The starting design is a 77-residue minibinder modelled against a DUF397 domain-containing protein from Streptomyces. Every structure and outcome here is computed, and none has been checked by experiment.

Target sequence: MAHERFHQGDGSARYEGPATVVFPDGREAAVIASLMLRLDPSTVPDFSYDRHSTWGGSLTLAGDDEVDLFDAAPGILRLPDGRVGSFMATSGPREAGCSGLGPAPFGQAWDH

Starting design: MKFTEETKKRIREAIKEGKPDELAEILFRFLYENGSEDIYSFYEVYKEGKNQDPKITLRLAVKFLKHIMREHREDLA

A model of the two together, with the target as the first chain:
């Protein structure tokens, strides 16, 4: 099962576990994701005054699929519980950098 | 804000001439002027491309341009 950890104080979170990449053409591939959500990640010049969150990390194909993760640009990352996020793969074919596009599909605190 | 015809020409020329940094500058300016949160994502994508090589940087910038065109209903016609 996936490992998700949320830090309420600084808004950061990690996700380590299985996920599904949905490519633009609708194909799907199983991956293992190692992701981080950061609350204060502004490294863009002239935007340093606004707090903003970004998420990303790495994806590795879990099976023998004949796909290139670099084709997920953009793609949808789906977690086992159904949460989804958009991302852009930054490399491939079997291991890819993952740069989030919009809200992260993880990082909500679970009170219980 | 939309791409002007002059900007569209500059985009096409940067792609044709293989100039990822010129394309990136155009995209950063567009995202900044539109107040788009995509500027943060593009910065990370651009940085990852630069860590690899200029050809990959250009491919990533073009892929991000296509994302921008879809989100902002722009066309390079």
């Amino acid at each position: 099962m996936a490992h998700e950890r949320f830090h309420q104080g600084d808004g950061s979170a990690r996700y380590e576990g299985p996920a599904t990449v949905v490519f633009p053409d609708g194909r799907e591939a199983a991956v293992i994701a190692s992701l981080m959500l950061r609350l204060d990640p502004s490294t863009v010049p002239d935007f340093s005054y606004d707090r903003h969150s970004t998420w990303g990390g790495s994806l590795t194909l879990a099976g023998d699929d004949e796909v290139d993760l670099f084709d997920a640009a953009p793609g949808i990352l789906r977690l086992p519980d159904g949460r989804v996020g958009s991302f852009m793969a930054t490399s491939g074919p079997r291991e890819a950098g993952c740069s989030g596009l919009g809200p992260a599909p993880f990082g909500q605190a679970w009170d219980h | 804000m939309k791409f002007t015809e002059e900007t569209k020409k500059r985009i096409r020329e940067a792609i044709k001439e293989g100039k990822p940094d010129e394309l990136a500058e155009i995209l950063f300016r567009f995202l900044y002027e539109n107040g788009s949160e995509d500027i943060y994502s593009f910065y990370e994508v651009y940085k990852e491309g630069k860590n690899q090589d200029p050809k990959i940087t250009l491919r990533l910038a073009v892929k991000f341009l296509k994302h921008i065109m879809r989100e902002h209903r722009e066309d390079l016609a």

The binder leans mainly on its third and fourth helices. From helix 3, Ser41 and Gln52 hydrogen-bond to the backbone of the target's Gly100 and Thr90, while Ile39, Tyr40 and Tyr43 meet a patch including the target's Thr43, Val44, Phe47 and His52. Helix 4 covers the target's Phe70, Met88 and Leu101. Each mutant is made from, and compared with, the best design so far: the current lead.

What happens when we mutate the binder's glutamate 48 to lysine, in helix 3?

Result: Predicted affinity is lower. Both side chains rest against the target's Thr90, so the contacts offer no explanation, though the reversed charge may matter. Glu48 stays.

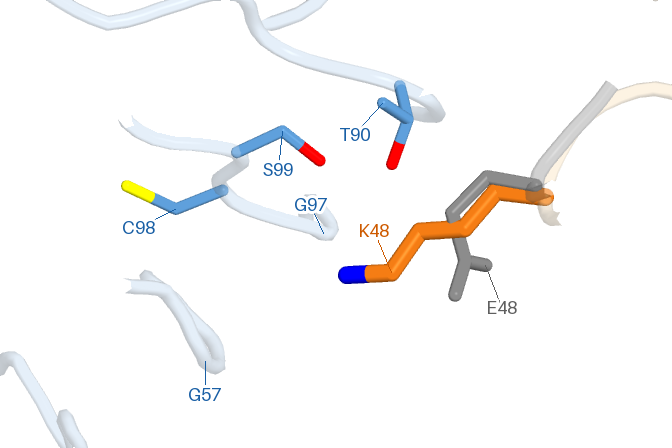
Glutamate 48 to lysine beside Thr90 and Ser99, with the old side chain gray, the new one orange and target residues blue. These views use one predicted model apiece and draw its polar contacts as dashes; only those that persist from model to model count as bonds in the text.

What about glutamate 44 to aspartate with histidine 67 to arginine?

Result: The pair is predicted to weaken binding greatly, and no reliable pose emerges. Glu44 only grazes the target's Ser99, whereas His67 lies against its Leu101. A charged arginine may suit that greasy neighbor poorly, but the two effects cannot be separated.

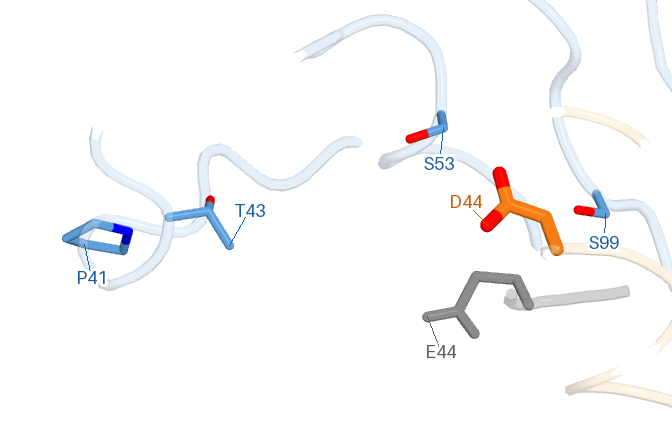
Glutamate 44 to aspartate, with the target's Thr43, Ser53 and Ser99.

How does glutamine 52 to histidine fare alongside leucine 60 to phenylalanine?

Result: Predicted affinity falls steeply, leaving the binder's placement uncertain. In the lead, Gln52 bonds to the backbone of the target's Thr90, and Leu60 fits against that residue and Phe70. Either new ring could disturb this shared spot.

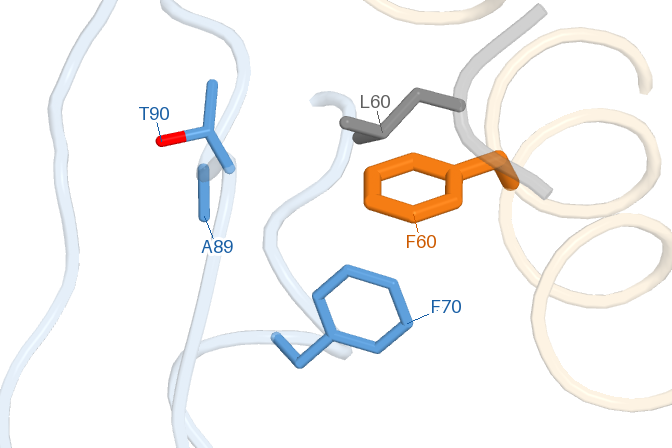
Leucine 60 to phenylalanine near the target's Phe70, Ala89 and Thr90.

Suppose we change tyrosine 32 to serine, in helix 2, and lysine 63 to arginine, in helix 4?

Result: This mutant is predicted to strengthen binding and becomes the current lead. Ser32 keeps only a trace of tyrosine's contact with the target's Phe47. Arg63, like lysine, hydrogen-bonds to the target's Phe70 backbone and lies against Phe70, Ala73 and Met88. Its broader tip may fit there better, although either mutation could supply the gain.

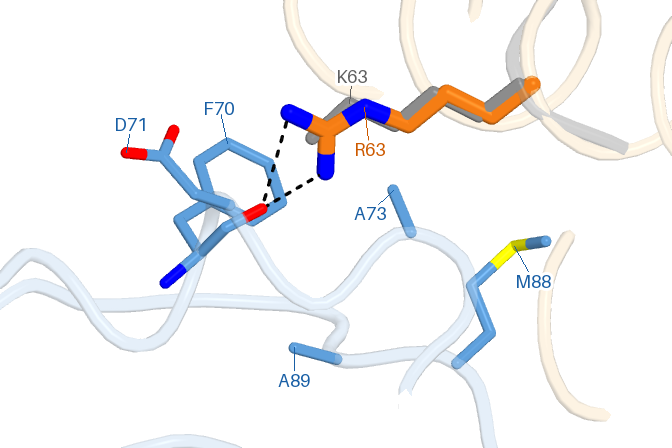
Lysine 63 to arginine among the target's Phe70, Ala73 and Met88.

What does serine 41 to isoleucine do in helix 3?

Result: Predicted affinity is much lower. Isoleucine touches the target's Leu101 but has no hydroxyl to bond with the Gly100 backbone, and the binder's Phe64 loses its own hold on Leu101. A small polar residue seems worth more here than added hydrophobic bulk.

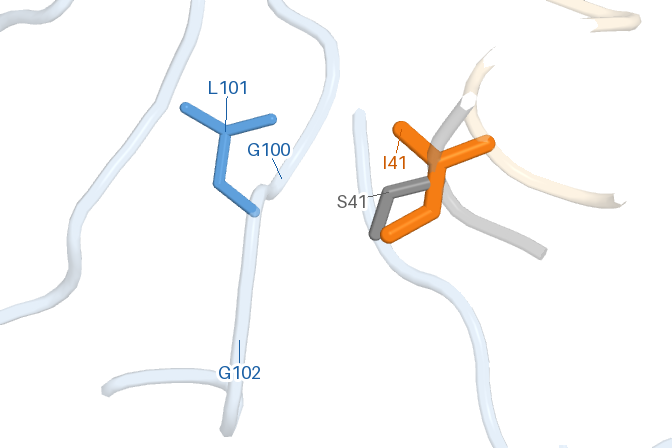
Serine 41 to isoleucine beside the target's Gly100, Leu101 and Gly102.

How does glutamate 48 to lysine behave in the current lead?

Result: It is again predicted to weaken binding. Contact with the target's Thr90 persists, and the binder's His67 even gains contact with Leu101. Seeing the loss in two backgrounds suggests that glutamate suits this position better than a positive residue.

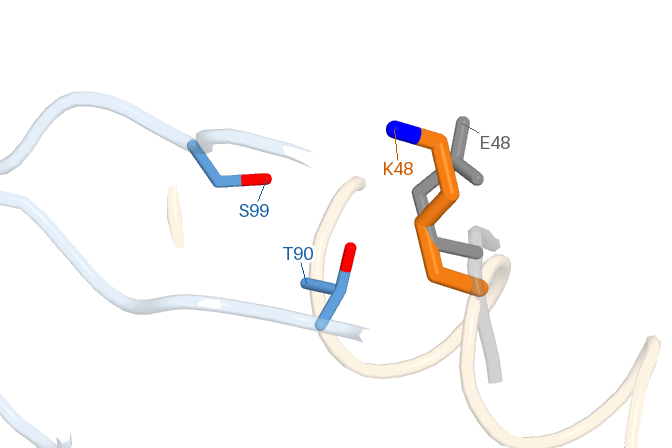
Glutamate 48 to lysine with the target's Thr90 and Ser99.

And glutamine 52 to histidine by itself?

Result: Predicted affinity drops sharply, with no dependable pose. Glutamine's flexible amide reaches the backbone of the target's Thr90, a bond the stiffer histidine probably cannot reproduce. This mutation could account for the earlier paired loss, leaving Phe60's effect unknown.

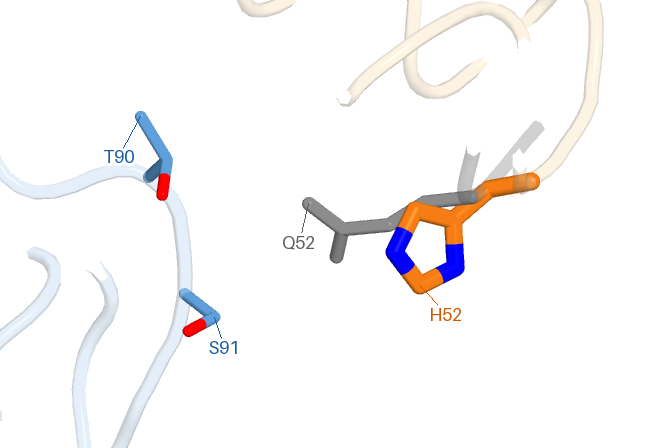
Glutamine 52 to histidine next to the target's Thr90 and Ser91.

What follows from isoleucine 39 to leucine plus tyrosine 43 to proline?

Result: Binding is predicted to be far weaker, and the complex is not confidently modelled. In the lead, Ile39 meets the target's Val44 and Phe47, and Tyr43 its Val44 and Pro45. Proline removes an aromatic ring and can disrupt a helix, making it the likelier cause, though neither mutation is tried alone.

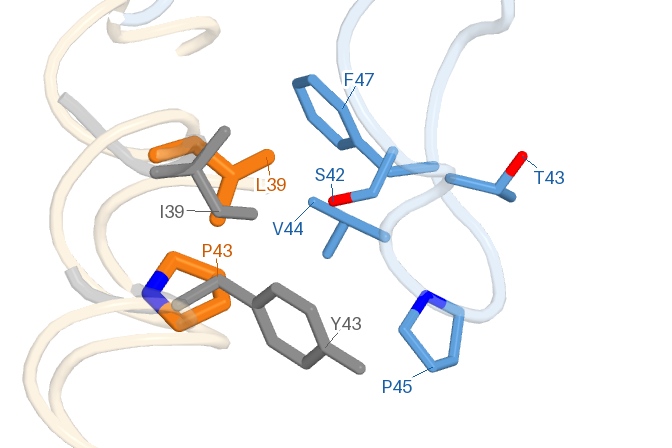
Tyrosine 43 to proline and isoleucine 39 to leucine, overlaid on the earlier pose near the target's Val44, Pro45 and Phe47.

Where does phenylalanine 64 to isoleucine, in helix 4, take us?

Result: Predicted affinity is far lower, and the binder finds no convincing placement. Phe64 spans the target's Met88 and Leu101. Isoleucine is also hydrophobic, so the ring's size and shape probably matter.

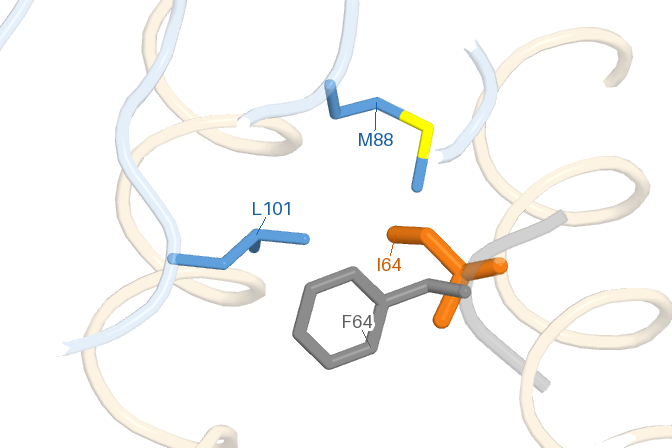
Phenylalanine 64 to isoleucine by the target's Met88 and Leu101.

What if we combine valine 45 to isoleucine with arginine 59 to lysine?

Result: Predicted affinity is higher, and both mutations join the lead. Ile45 keeps valine's contact with the target's Met88 and extends to Ser99, while Lys59 rests on Phe70 as arginine did. The binder's His67 gains contact with Leu101, and its Phe64 lets go of Met88. Fuller packing at position 45 is a plausible reason, but is not isolated.

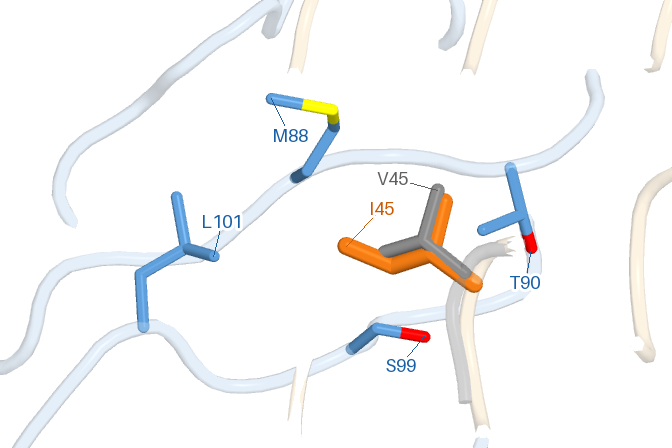
Valine 45 to isoleucine among the target's Met88, Ser99 and Leu101.

Now, how about glutamate 48 to glutamine with arginine 63 to glutamate?

Result: Together they are predicted to weaken binding severely, and no trustworthy pose remains. Gln48 removes a charge beside the target's Thr90. Glutamate cannot normally donate the hydrogen bond that Arg63 gives the target's Phe70 backbone, which may be the greater cost.

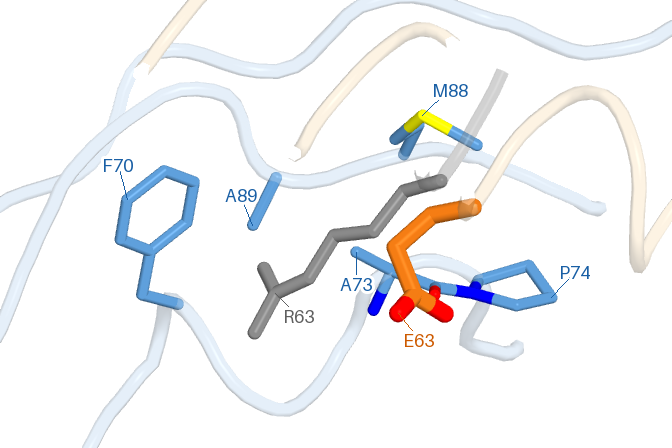
Arginine 63 to glutamate near the target's Phe70, Ala73 and Met88.

What comes of isoleucine 45 to arginine and histidine 67 to phenylalanine?

Result: A large fall in predicted affinity, with the docking left unresolved. Arginine brings length and charge where Ile45 nestles against the target's Met88 and Ser99. Phenylalanine takes away His67's polarity beside the target's Leu101. Either could be responsible.

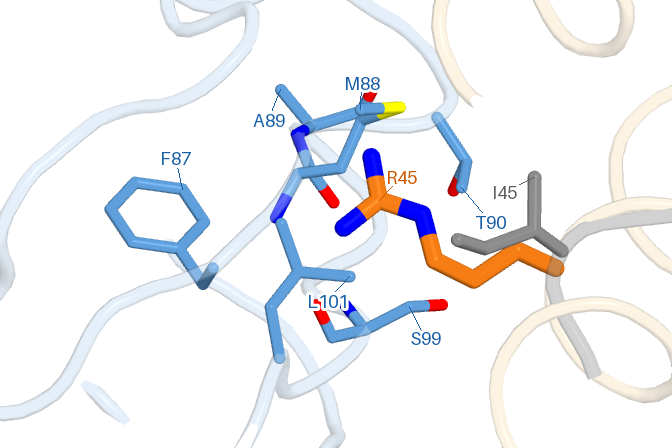
Isoleucine 45 to arginine, overlaid on the earlier pose near the target's Met88, Ser99 and Leu101.

What do we expect from leucine 60 to phenylalanine with arginine 63 to leucine?

Result: Predicted affinity is much lower, without a credible pose. Both original residues contact the target's Phe70. Leu63 cannot make arginine's side-chain hydrogen bond, and Phe60 may crowd the space by the target's Thr90, but their shares are unknown.

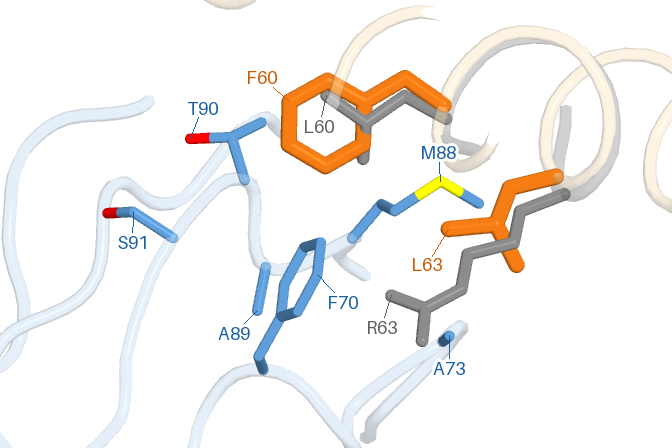
Arginine 63 to leucine and leucine 60 to phenylalanine, overlaid on the earlier pose near the target's Phe70, Met88 and Thr90.

What is the effect of lysine 9 to arginine, in helix 1?

Result: Predicted affinity is essentially unchanged, so Lys9 stays. Neither side chain touches the target consistently. Elsewhere, the binder's Ser32, Tyr40 and Tyr43 pick up the target's Phe47, Tyr49 and Pro45 respectively, while its Glu37 leaves His52, all to no net benefit.

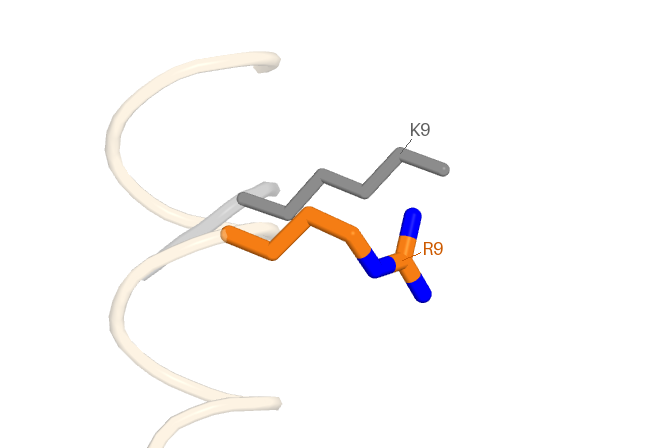
Lysine 9 to arginine, with no target residue near enough to draw.

And glutamate 74 to leucine, in the binder's tail?

Result: The mutation is predicted to strengthen binding and is carried forward. Neither residue makes a lasting target contact, and the binder's Ile56 loses touch with the target's Phe70, so the contacts do not explain the gain.

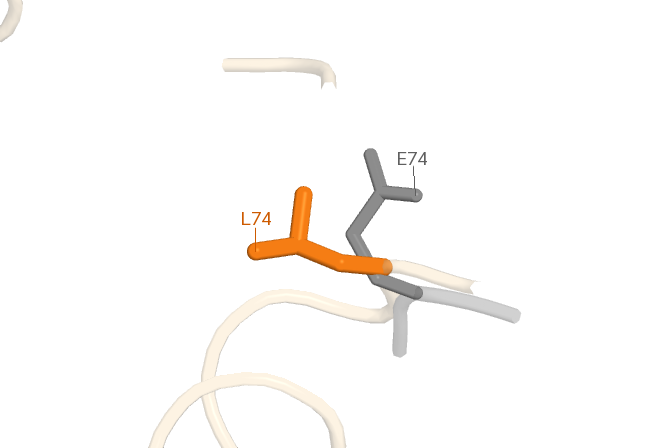
Glutamate 74 to leucine, with no target residue in drawing range.

How does glutamine 52 to lysine do with phenylalanine 64 to isoleucine?

Result: Binding is predicted to weaken greatly, and the pose becomes uncertain. The mutant replaces both the amide bonded to the target's Thr90 and the ring against its Leu101. Ile64 alone caused a large loss earlier, so we learn little about Lys52.

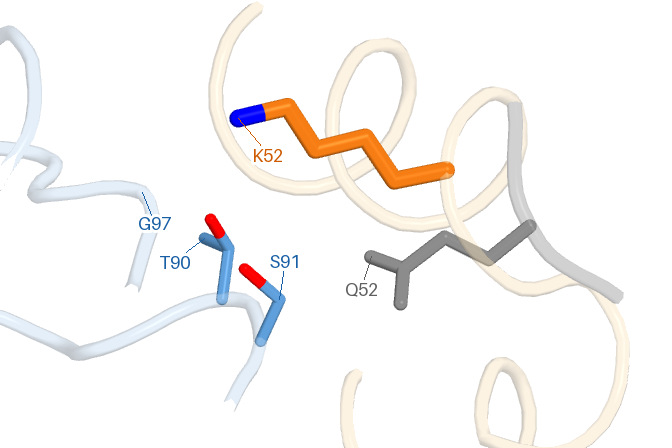
Glutamine 52 to lysine, overlaid on the earlier pose near the target's Thr90, Ser91 and Gly97.

The best design overall carries Ser32, Ile45, Lys59, Arg63 and Leu74. Its interface is confidently modelled, and its predicted affinity is far higher than at the start.

Final design: MKFTEETKKRIREAIKEGKPDELAEILFRFLSENGSEDIYSFYEIYKEGKNQDPKITLKLAVRFLKHIMREHRLDLA

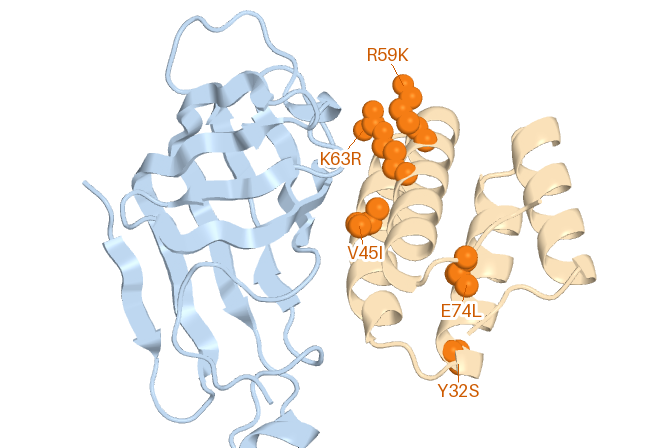
The final complex, with the target pale blue, the binder pale orange and side chains that differ from the start as orange spheres.

So what does this target want? The predictions favor hydrogen bonds to its backbone: a small serine at binder position 41 for Gly100, glutamine at 52 for Thr90, and a long, positive donor at 63 for Phe70. Between these they favor close packing, with binder Ile45 on Met88 and Ser99, Lys59 and Leu60 on Phe70, and Phe64 and His67 on Leu101. The binder's Glu48 beside Thr90 and Tyr40 against His52 round out the interface.

Single mutants argue against isoleucine at binder positions 41 and 64, lysine at 48 and histidine at 52. Paired mutants suggest, less firmly, avoiding proline at 43, arginine at 45, and glutamate or leucine at 63.